Side-chain substitutions in a nanobody against an OB domain-containing protein

The target was an OB domain-containing protein from Malpighiales: MDYSLAALKLLCVQLKDARETSSQNALTLGGILFQRAWLQGILVFNDGDGNLILDDGTGVIHLSLSGDFRLRRWDLGMYVMVIGGYFVRTGETPIIKRIHVVS

The starting nanobody, numbered sequentially along its chain, was: EVQLLESGGGEVQPGGSLRLSCAASGFTISSYIMSWYRQAPGKQREWVSTILRSGEIVYAESVKGRFTISRDNAKNTLYLQMSSLRAEDTAVYYCATQGLERVGPRYKKLPSYWGQGTLVTVKP

Computed backbone of the complex, before any changes:
């Protein structure tokens, strides 16, 4: 993970306005350049294979866990705080990948 | 009193279609995370699909592209449209809540509620 840019603390509703840049690892939101989103909310879906959905009251976002974080117990209703890369492509569901769990 | 009542099961030929319904009473389905599960004879119960309060939908890989979950909030009813049915889809199908209720910007944990199930048989 490139950490030259600080993670941007965001709401799910704000992510809808983020736009891709020509850089694969960067997005812009209202003139602010960022690579990683810092999100928090309630876990509302867990498929048992590292795919989660987080609801922060303003919207939902898909999370894809990797590494040791996949091994943790993820119960529905948990409040979670995560940082990860936001990946959006036309025609695909936006998703947070390369997640580091803060809480 | 909370009740979930599934219907629409029956026998169908391979490749056929069925629509399952789950009528809910005692609560408003739009306030809950709603799911379909199935259990084949001698097997453990298997998750099929979930629709979140937001309308976001997820499917198990084994049914993706063949099954469609939906809800009608005015009728307080959850649906599962099944197509391209196969023998391995034979099971009792259950609708269920996930035990979370949206209260404003937050969720409250609640007991999970289950229907009694409806049998789907896909002929060999």
């Amino acid at each position: 993970m490139d950490y030259s840019l600080a993670a941007l603390k965001l709401l799910c509703v704000q992510l809808k306005d983020a736009r891709e840049t020509s850089s694969q690892n960067a997005l812009t939101l209202g003139g602010i350049l960022f690579q990683r989103a810092w999100l928090q909310g309630i876990l509302v879906f867990n498929d048992g294979d590292g795919n989660l959905i987080l609801d922060d009251g303003t919207g939902v976002i898909h999370l894809s866990l990797s590494g040791d974080f996949r091994l943790r117990r993820w119960d529905l209703g948990m409040y979670v705080m995560v940082i990860g890369g936001y990946f959006v492509r036309t025609g695909e569901t936006p998703i947070i990948k390369r997640i580091h769990v803060v809480s | 009193e909370v009740q979930l009542l599934e219907s629409g099961g029956g026998e169908v030929q391979p490749g056929g279609s069925l629509r399952l319904s789950c009528a809910a009473s005692g609560f408003t389905i739009s306030s809950y995370i709603m799911s379909w599960y199935r259990q084949a004879p001698g097997k453990q119960r298997e998750w099929v699909s979930t629709i979140l309060r937001s309308g976001e939908i997820v499917y198990a890989e084994s049914v993706k592209g063949r099954f469609t979950i939906s809800r009608d909030n005015a009728k307080n009813t959850l649906y599962l449209q099944m197509s391209s049915l196969r023998a391995e889809d034979t099971a009792v199908y259950y609708c269920a809540t996930q035990g979370l209720e949206r209260v404003g910007p937050r969720y409250k944990k609640l007991p999970s509620y289950w229907g009694q199930g409806t049998l789907v048989t896909v002929k060999p």

All complexes were modeled, and the binding outcomes drawn from them were predictions rather than measurements.

When S54D and L100D were engineered into the starting binder, the target was predicted to find it a far looser partner. Binder Leu100, in CDR3, had rested against target Val44, Leu76 and Gly77, while Ser54, in CDR2, had only grazed target Val60. The variant could not be placed reliably on the target. Burying a charged aspartate in the nonpolar patch around position 100 was a likely cost, although the two substitutions were not tested separately. The starting design remained the running best.

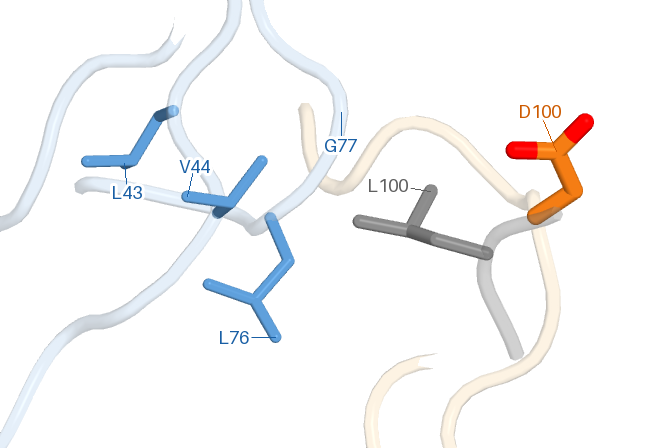
L100D is laid onto the earlier pose, with the old side chain in gray, the new one in orange, and target Leu43, Val44, Leu76 and Gly77 in blue. Only one of the repeated predictions is pictured each time, with dashes for its possible hydrogen bonds; only those that persist from model to model count as bonds in the text.

Against the running best, the I57T variant lost on predicted affinity. Binder Ile57, in CDR2, had made no lasting contact with the target, and the variant had no dependable pose, so the contacts did not explain the loss. A smaller, more polar threonine may have given less support to the neighboring binder residues that did touch the target. Isoleucine was kept.

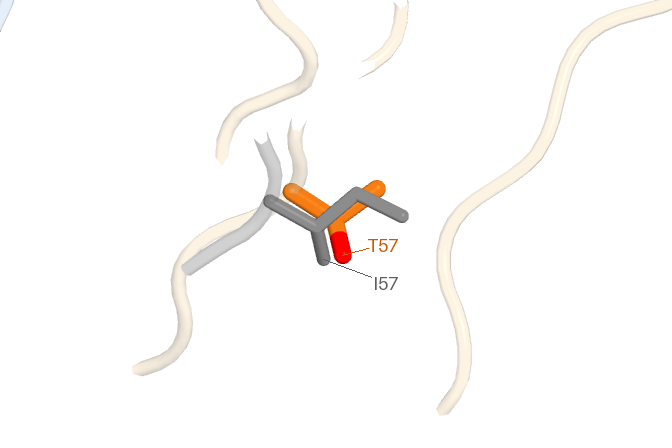
I57T is shown with no target residue near enough to draw.

As for E56D, V58I and L110K, the binder ended up binding worse in the prediction, and all three were dropped. In CDR2, Glu56 had lain against target Val60 and hydrogen-bonded to target His62, and Val58 had touched target Phe45. Leu110, in CDR3, had no regular partner. The new contacts were uncertain, but the shorter aspartate might have fallen short of the histidine, or the isoleucine might have fitted poorly.

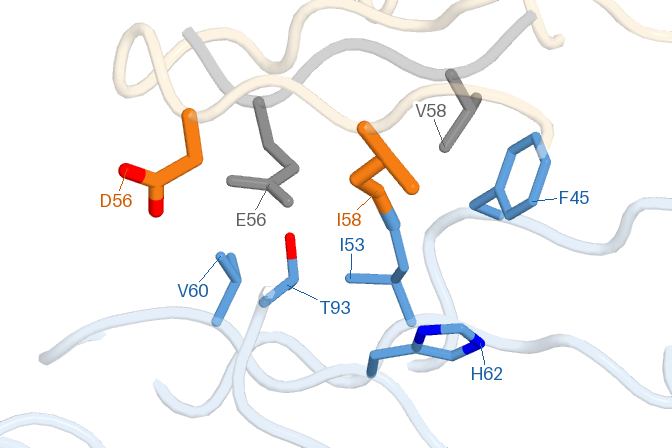
V58I and E56D are shown with target Phe45, Ile53, Val60, His62 and Thr93.

With I29F, the modeled complex stayed about as strong as before. Neither isoleucine nor phenylalanine at this CDR1 position held a contact with the target, so the added aromatic surface apparently had nothing to bind. The substitution was not carried forward.

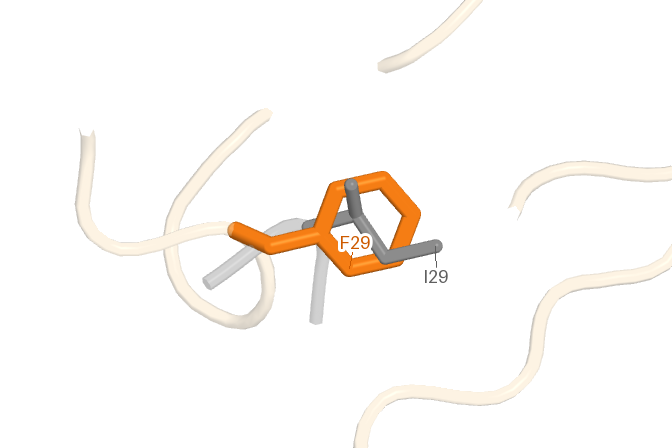
I29F appears without target residues, none being close by.

What L100V and Y107I did to predicted binding was weaken it. In CDR3, Leu100 had covered target Val44, Leu76 and Gly77, and Tyr107 had leaned on target Ile42. Both replacements were hydrophobic, but they were smaller and branched close to the backbone. No trustworthy pose emerged, though the result suggested that reach and shape mattered as well as nonpolar character. The running best was unchanged.

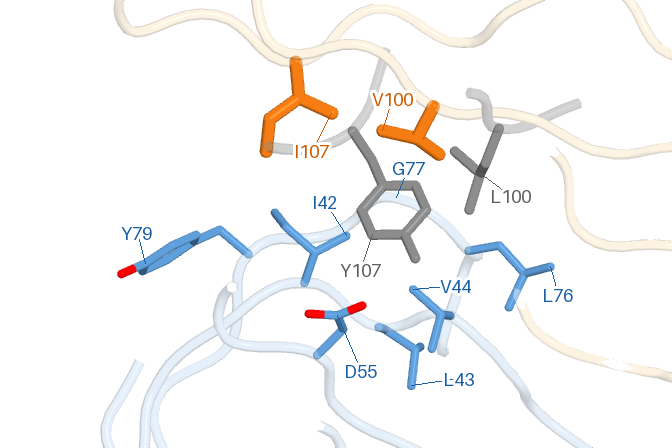
L100V and Y107I are overlaid on the earlier pose near target Ile42, Val44, Leu76 and Gly77.

Next came E56Y, L100K and R102T, which together worsened computed binding and were discarded. Tyrosine put a bulky ring where binder Glu56 had met target Val60 and His62, and lysine brought a charge to the nonpolar site of binder Leu100. Arg102, in CDR3, had not steadily engaged the target. Either of the first two changes could have been responsible, but the variant's placement was too uncertain to tell.

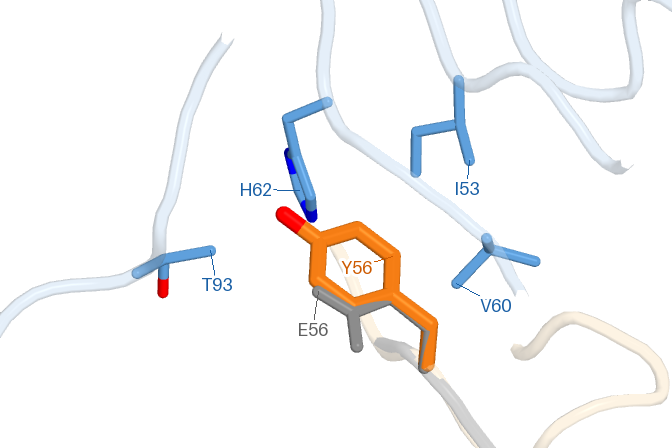
E56Y is overlaid on the earlier pose beside target Ile53, Val60, His62 and Thr93.

With Y107F and K109P built into CDR3, the target was expected to find the binder a looser partner. Binder Tyr107 had touched target Ile42, and binder Lys109 had just brushed target Leu76. Phenylalanine kept the ring but lacked the hydroxyl, while proline restricted the backbone and removed its amide hydrogen. Either might have disturbed the loop, though there was no reliable pose to show it. Neither was kept.

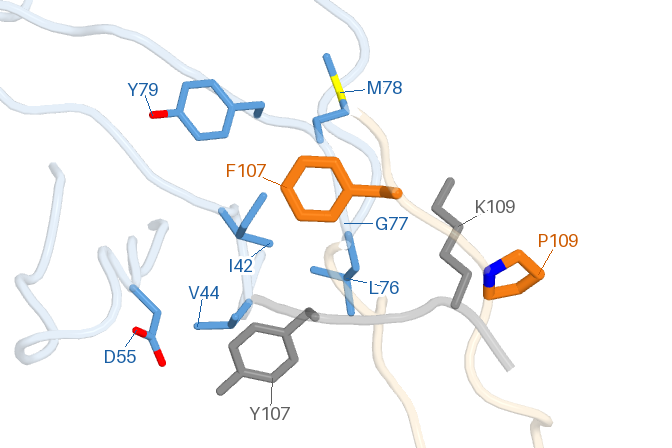
Y107F and K109P are laid onto the earlier pose near target Ile42, Val44, Asp55 and Leu76.

Against the running best, the variant carrying R53P, E56D and V58F won on predicted affinity. All three lay in CDR2, and the binder shifted on the target. Where Val58 had touched target Phe45, Phe58 spread across target Ile53, Val60 and Thr93. Asp56 stayed against target Val60 but lacked the hydrogen bond to His62, and binder position 53 had no stable contact before or after. Binder Trp47 also gained a contact with target Asp47, as did binder Leu52 with target Val60.

A broad ring on a largely nonpolar surface was a plausible source of the gain, but no substitution could be credited alone. E56D had already appeared in a losing variant, a reminder that a group's outcome need not describe each member. This variant became the running best.

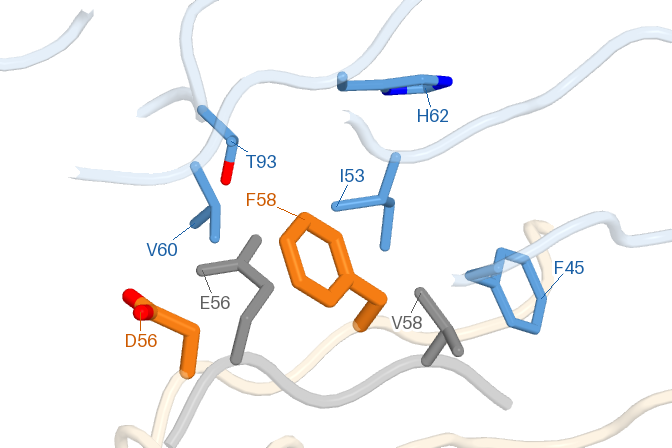
V58F and E56D are shown among target Phe45, Ile53, Val60, His62 and Thr93.

As for F58N, R102D and Y107F, the binder ended up with far worse predicted binding, and the set was rejected. The small, polar asparagine replaced the ring that had covered target Ile53, Val60 and Thr93. In the shifted pose, binder Tyr107 had lain against target Val44 and Asp55 and hydrogen-bonded to the latter, which a phenylalanine side chain could not do. Binder Arg102 still had no steady partner. The variant found no convincing pose, perhaps because two contact points were altered at once.

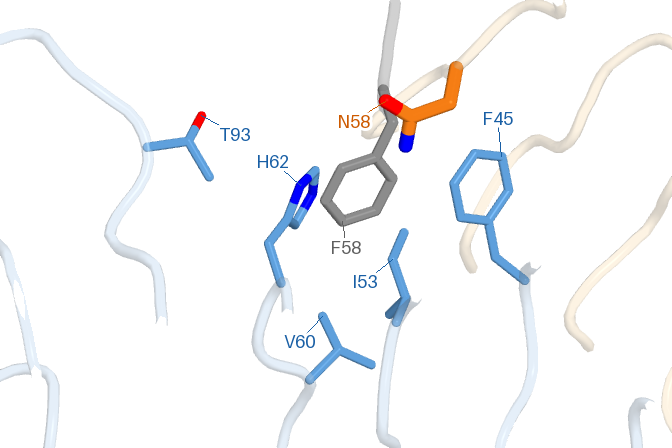
F58N is shown with target Phe45, Ile53, Val60, His62 and Thr93.

Owing to P105G, the modeled complex strengthened. Neither residue at this CDR3 position made a persistent target contact, so direct interactions did not account for the gain. Glycine allows backbone angles that proline forbids, and it may have let the loop settle more comfortably. P105G joined the running best.

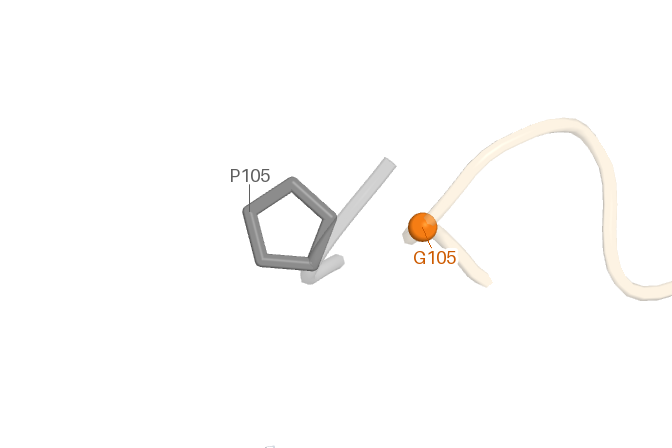
P105G is shown with no target residue within drawing distance.

What F58I, K108E and L110K did to computed binding was weaken it. Binder Phe58 had by then reached target Ile53, Val60, Ile61, His62 and Thr93, whereas Ile58 reached only Ile53. Binder Leu52 also lost its contact with target Ile53, and binder Lys109 lost a hydrogen bond to the backbone of target Leu76. CDR3 positions 108 and 110 had no steady contacts in either form. The shrunken footprint at position 58 was the most visible explanation, although the altered charges might have contributed. The variant was set aside.

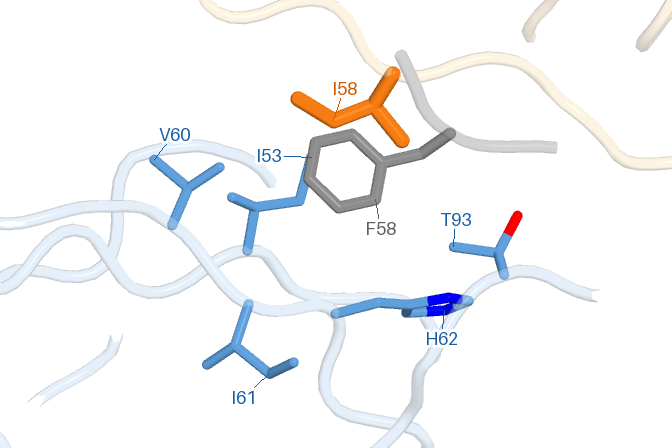
F58I is shown beside target Ile53, Val60, Ile61, His62 and Thr93.

Then came L52R and K109Y, which greatly worsened predicted binding and were not retained. Leu52, in CDR2, had sat on target Ile53 and Val60, a hydrophobic pair probably ill suited to a long, charged arginine. Tyrosine at binder position 109 might also have disrupted the hydrogen bond to the backbone of target Leu76. With no credible pose for the variant, both explanations stayed open.

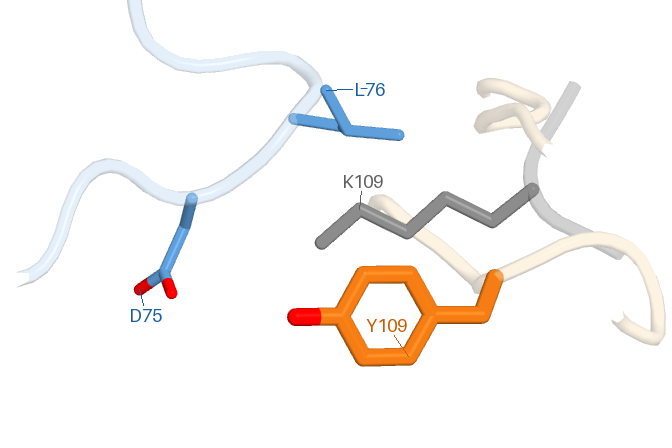
K109Y is superimposed on the earlier pose next to target Asp75 and Leu76.

When I33N and K109Q were engineered into the binder, the target was predicted to find it a far tighter partner. In CDR1, Ile33 had simply rested on target Val44, whereas Asn33 hydrogen-bonded to that residue's backbone and lay against target Phe45. Binder Gln109 packed against target Leu76 in place of the lysine's hydrogen bond. Elsewhere in CDR3, Leu100 gained target Gly77, and Tyr107 left target Val44 and Asp55, giving up its hydrogen bond, for Ile42 and Gly77.

Even a hydrophobic residue has a polar backbone, and an amide that pairs with an exposed strand can add a directional interaction that isoleucine cannot. That may have helped here, but the gain belonged to the pair, and both entered the running best.

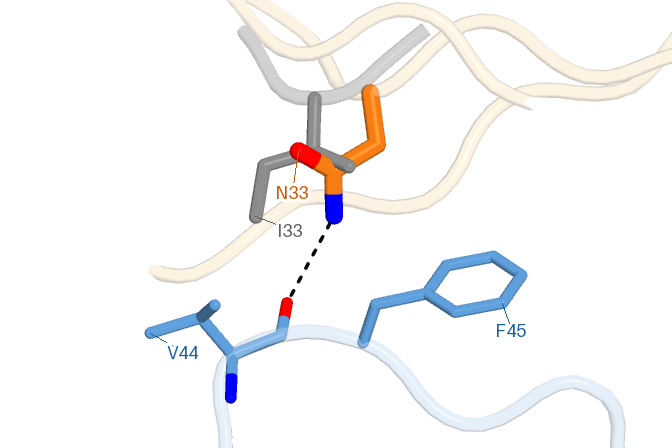
I33N is shown with target Val44 and Phe45.

Against the running best, the F58N and Q98H variant lost heavily on predicted affinity. Binder Phe58 had covered target Ile53, Val60, His62 and Thr93. Gln98, in CDR3, had touched target Phe45 and Leu76 and hydrogen-bonded to the backbone of target Asn46. The variant could not be positioned with confidence. Asparagine again removed the ring, and the stiffer histidine may have failed to match glutamine's geometry. Neither was adopted.

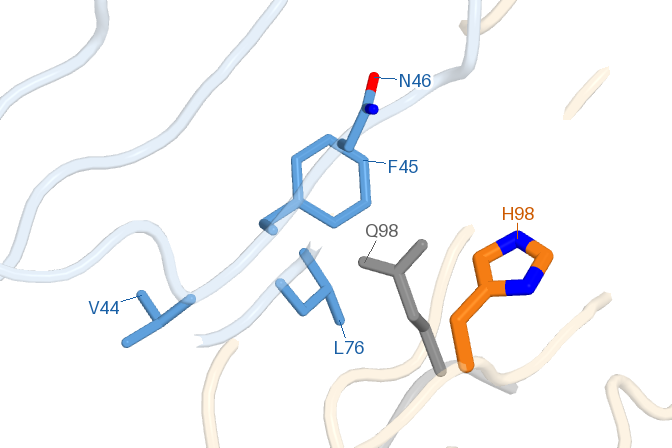
Q98H is laid onto the earlier pose among target Val44, Phe45, Asn46 and Leu76.

As for Q98V alone, the binder ended up binding far worse in the model. Valine only skimmed target Phe45 and kept neither the contact with target Leu76 nor the hydrogen bond to target Asn46. The losses spread, as binder Tyr37 parted from target Asp47, and binder Leu100 and Tyr107 from target Gly77. This single substitution suggested that glutamine's length and amide tip helped seat the surrounding interface. Gln98 stayed.

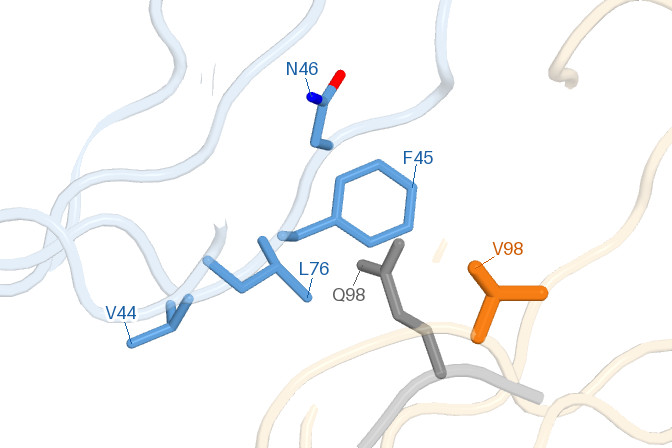
Q98V is shown with target Val44, Phe45, Asn46 and Leu76.

Owing to I57V, L100H and Y107F, the complex was predicted to weaken sharply, and the running best stood. Binder Ile57 had only brushed target Thr93, but Leu100 had covered target Val44, Leu76 and Gly77, and Tyr107 had met target Ile42 and Gly77. No well-defined pose resulted. A polar histidine plausibly fitted the leucine's site poorly, although every variant containing Y107F had also lost, so the cause was not isolated.

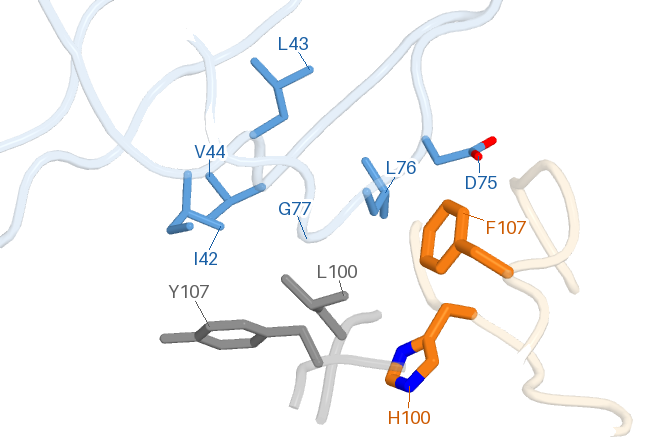
L100H and Y107F are overlaid on the earlier pose near target Ile42, Val44, Leu76 and Gly77.

The best design overall carried I33N, R53P, E56D, V58F, P105G and K109Q. Its interface was modeled with confidence, and it was predicted to bind far better than the starting nanobody. Its sequence was: EVQLLESGGGEVQPGGSLRLSCAASGFTISSYNMSWYRQAPGKQREWVSTILPSGDIFYAESVKGRFTISRDNAKNTLYLQMSSLRAEDTAVYYCATQGLERVGGRYKQLPSYWGQGTLVTVKP

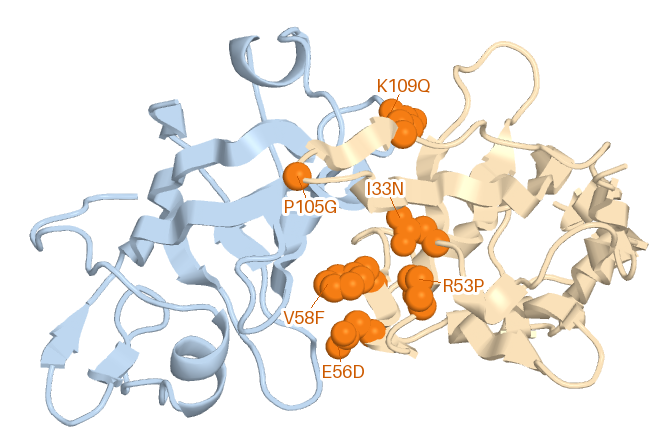
The whole final complex is shown with the target in pale blue, the binder in pale orange, and side chains that differ from the start as orange spheres.

Taken together, the predictions favored nonpolar cover over two parts of the target. Binder Phe58 and Leu52 covered target Ile53 and Val60, with Asp56 alongside, and the ring extended to target His62 and Thr93. Binder Leu100, Tyr107 and Gln109 shared the surface formed by target Ile42, Val44, Leu76 and Gly77. The predictions also favored amide side chains that reached the target's backbone, with binder Asn33 bonding to Val44 and binder Gln98 to Asn46, and they preferred glycine to proline at binder position 105. The framework supplied further contacts that were never varied: Tyr37, Trp47 and Thr50 around target Phe45 and Asp47, and a salt bridge from Glu61 to target Lys97.

The clearest thing to avoid was trading binder Gln98 for a short nonpolar side chain. The predictions also disfavored variants with a charge at binder position 52, a smaller residue in place of Phe58, a charged, polar or shorter residue in place of Leu100, or a replacement for Tyr107, though each of those lessons came from substitutions made in combination.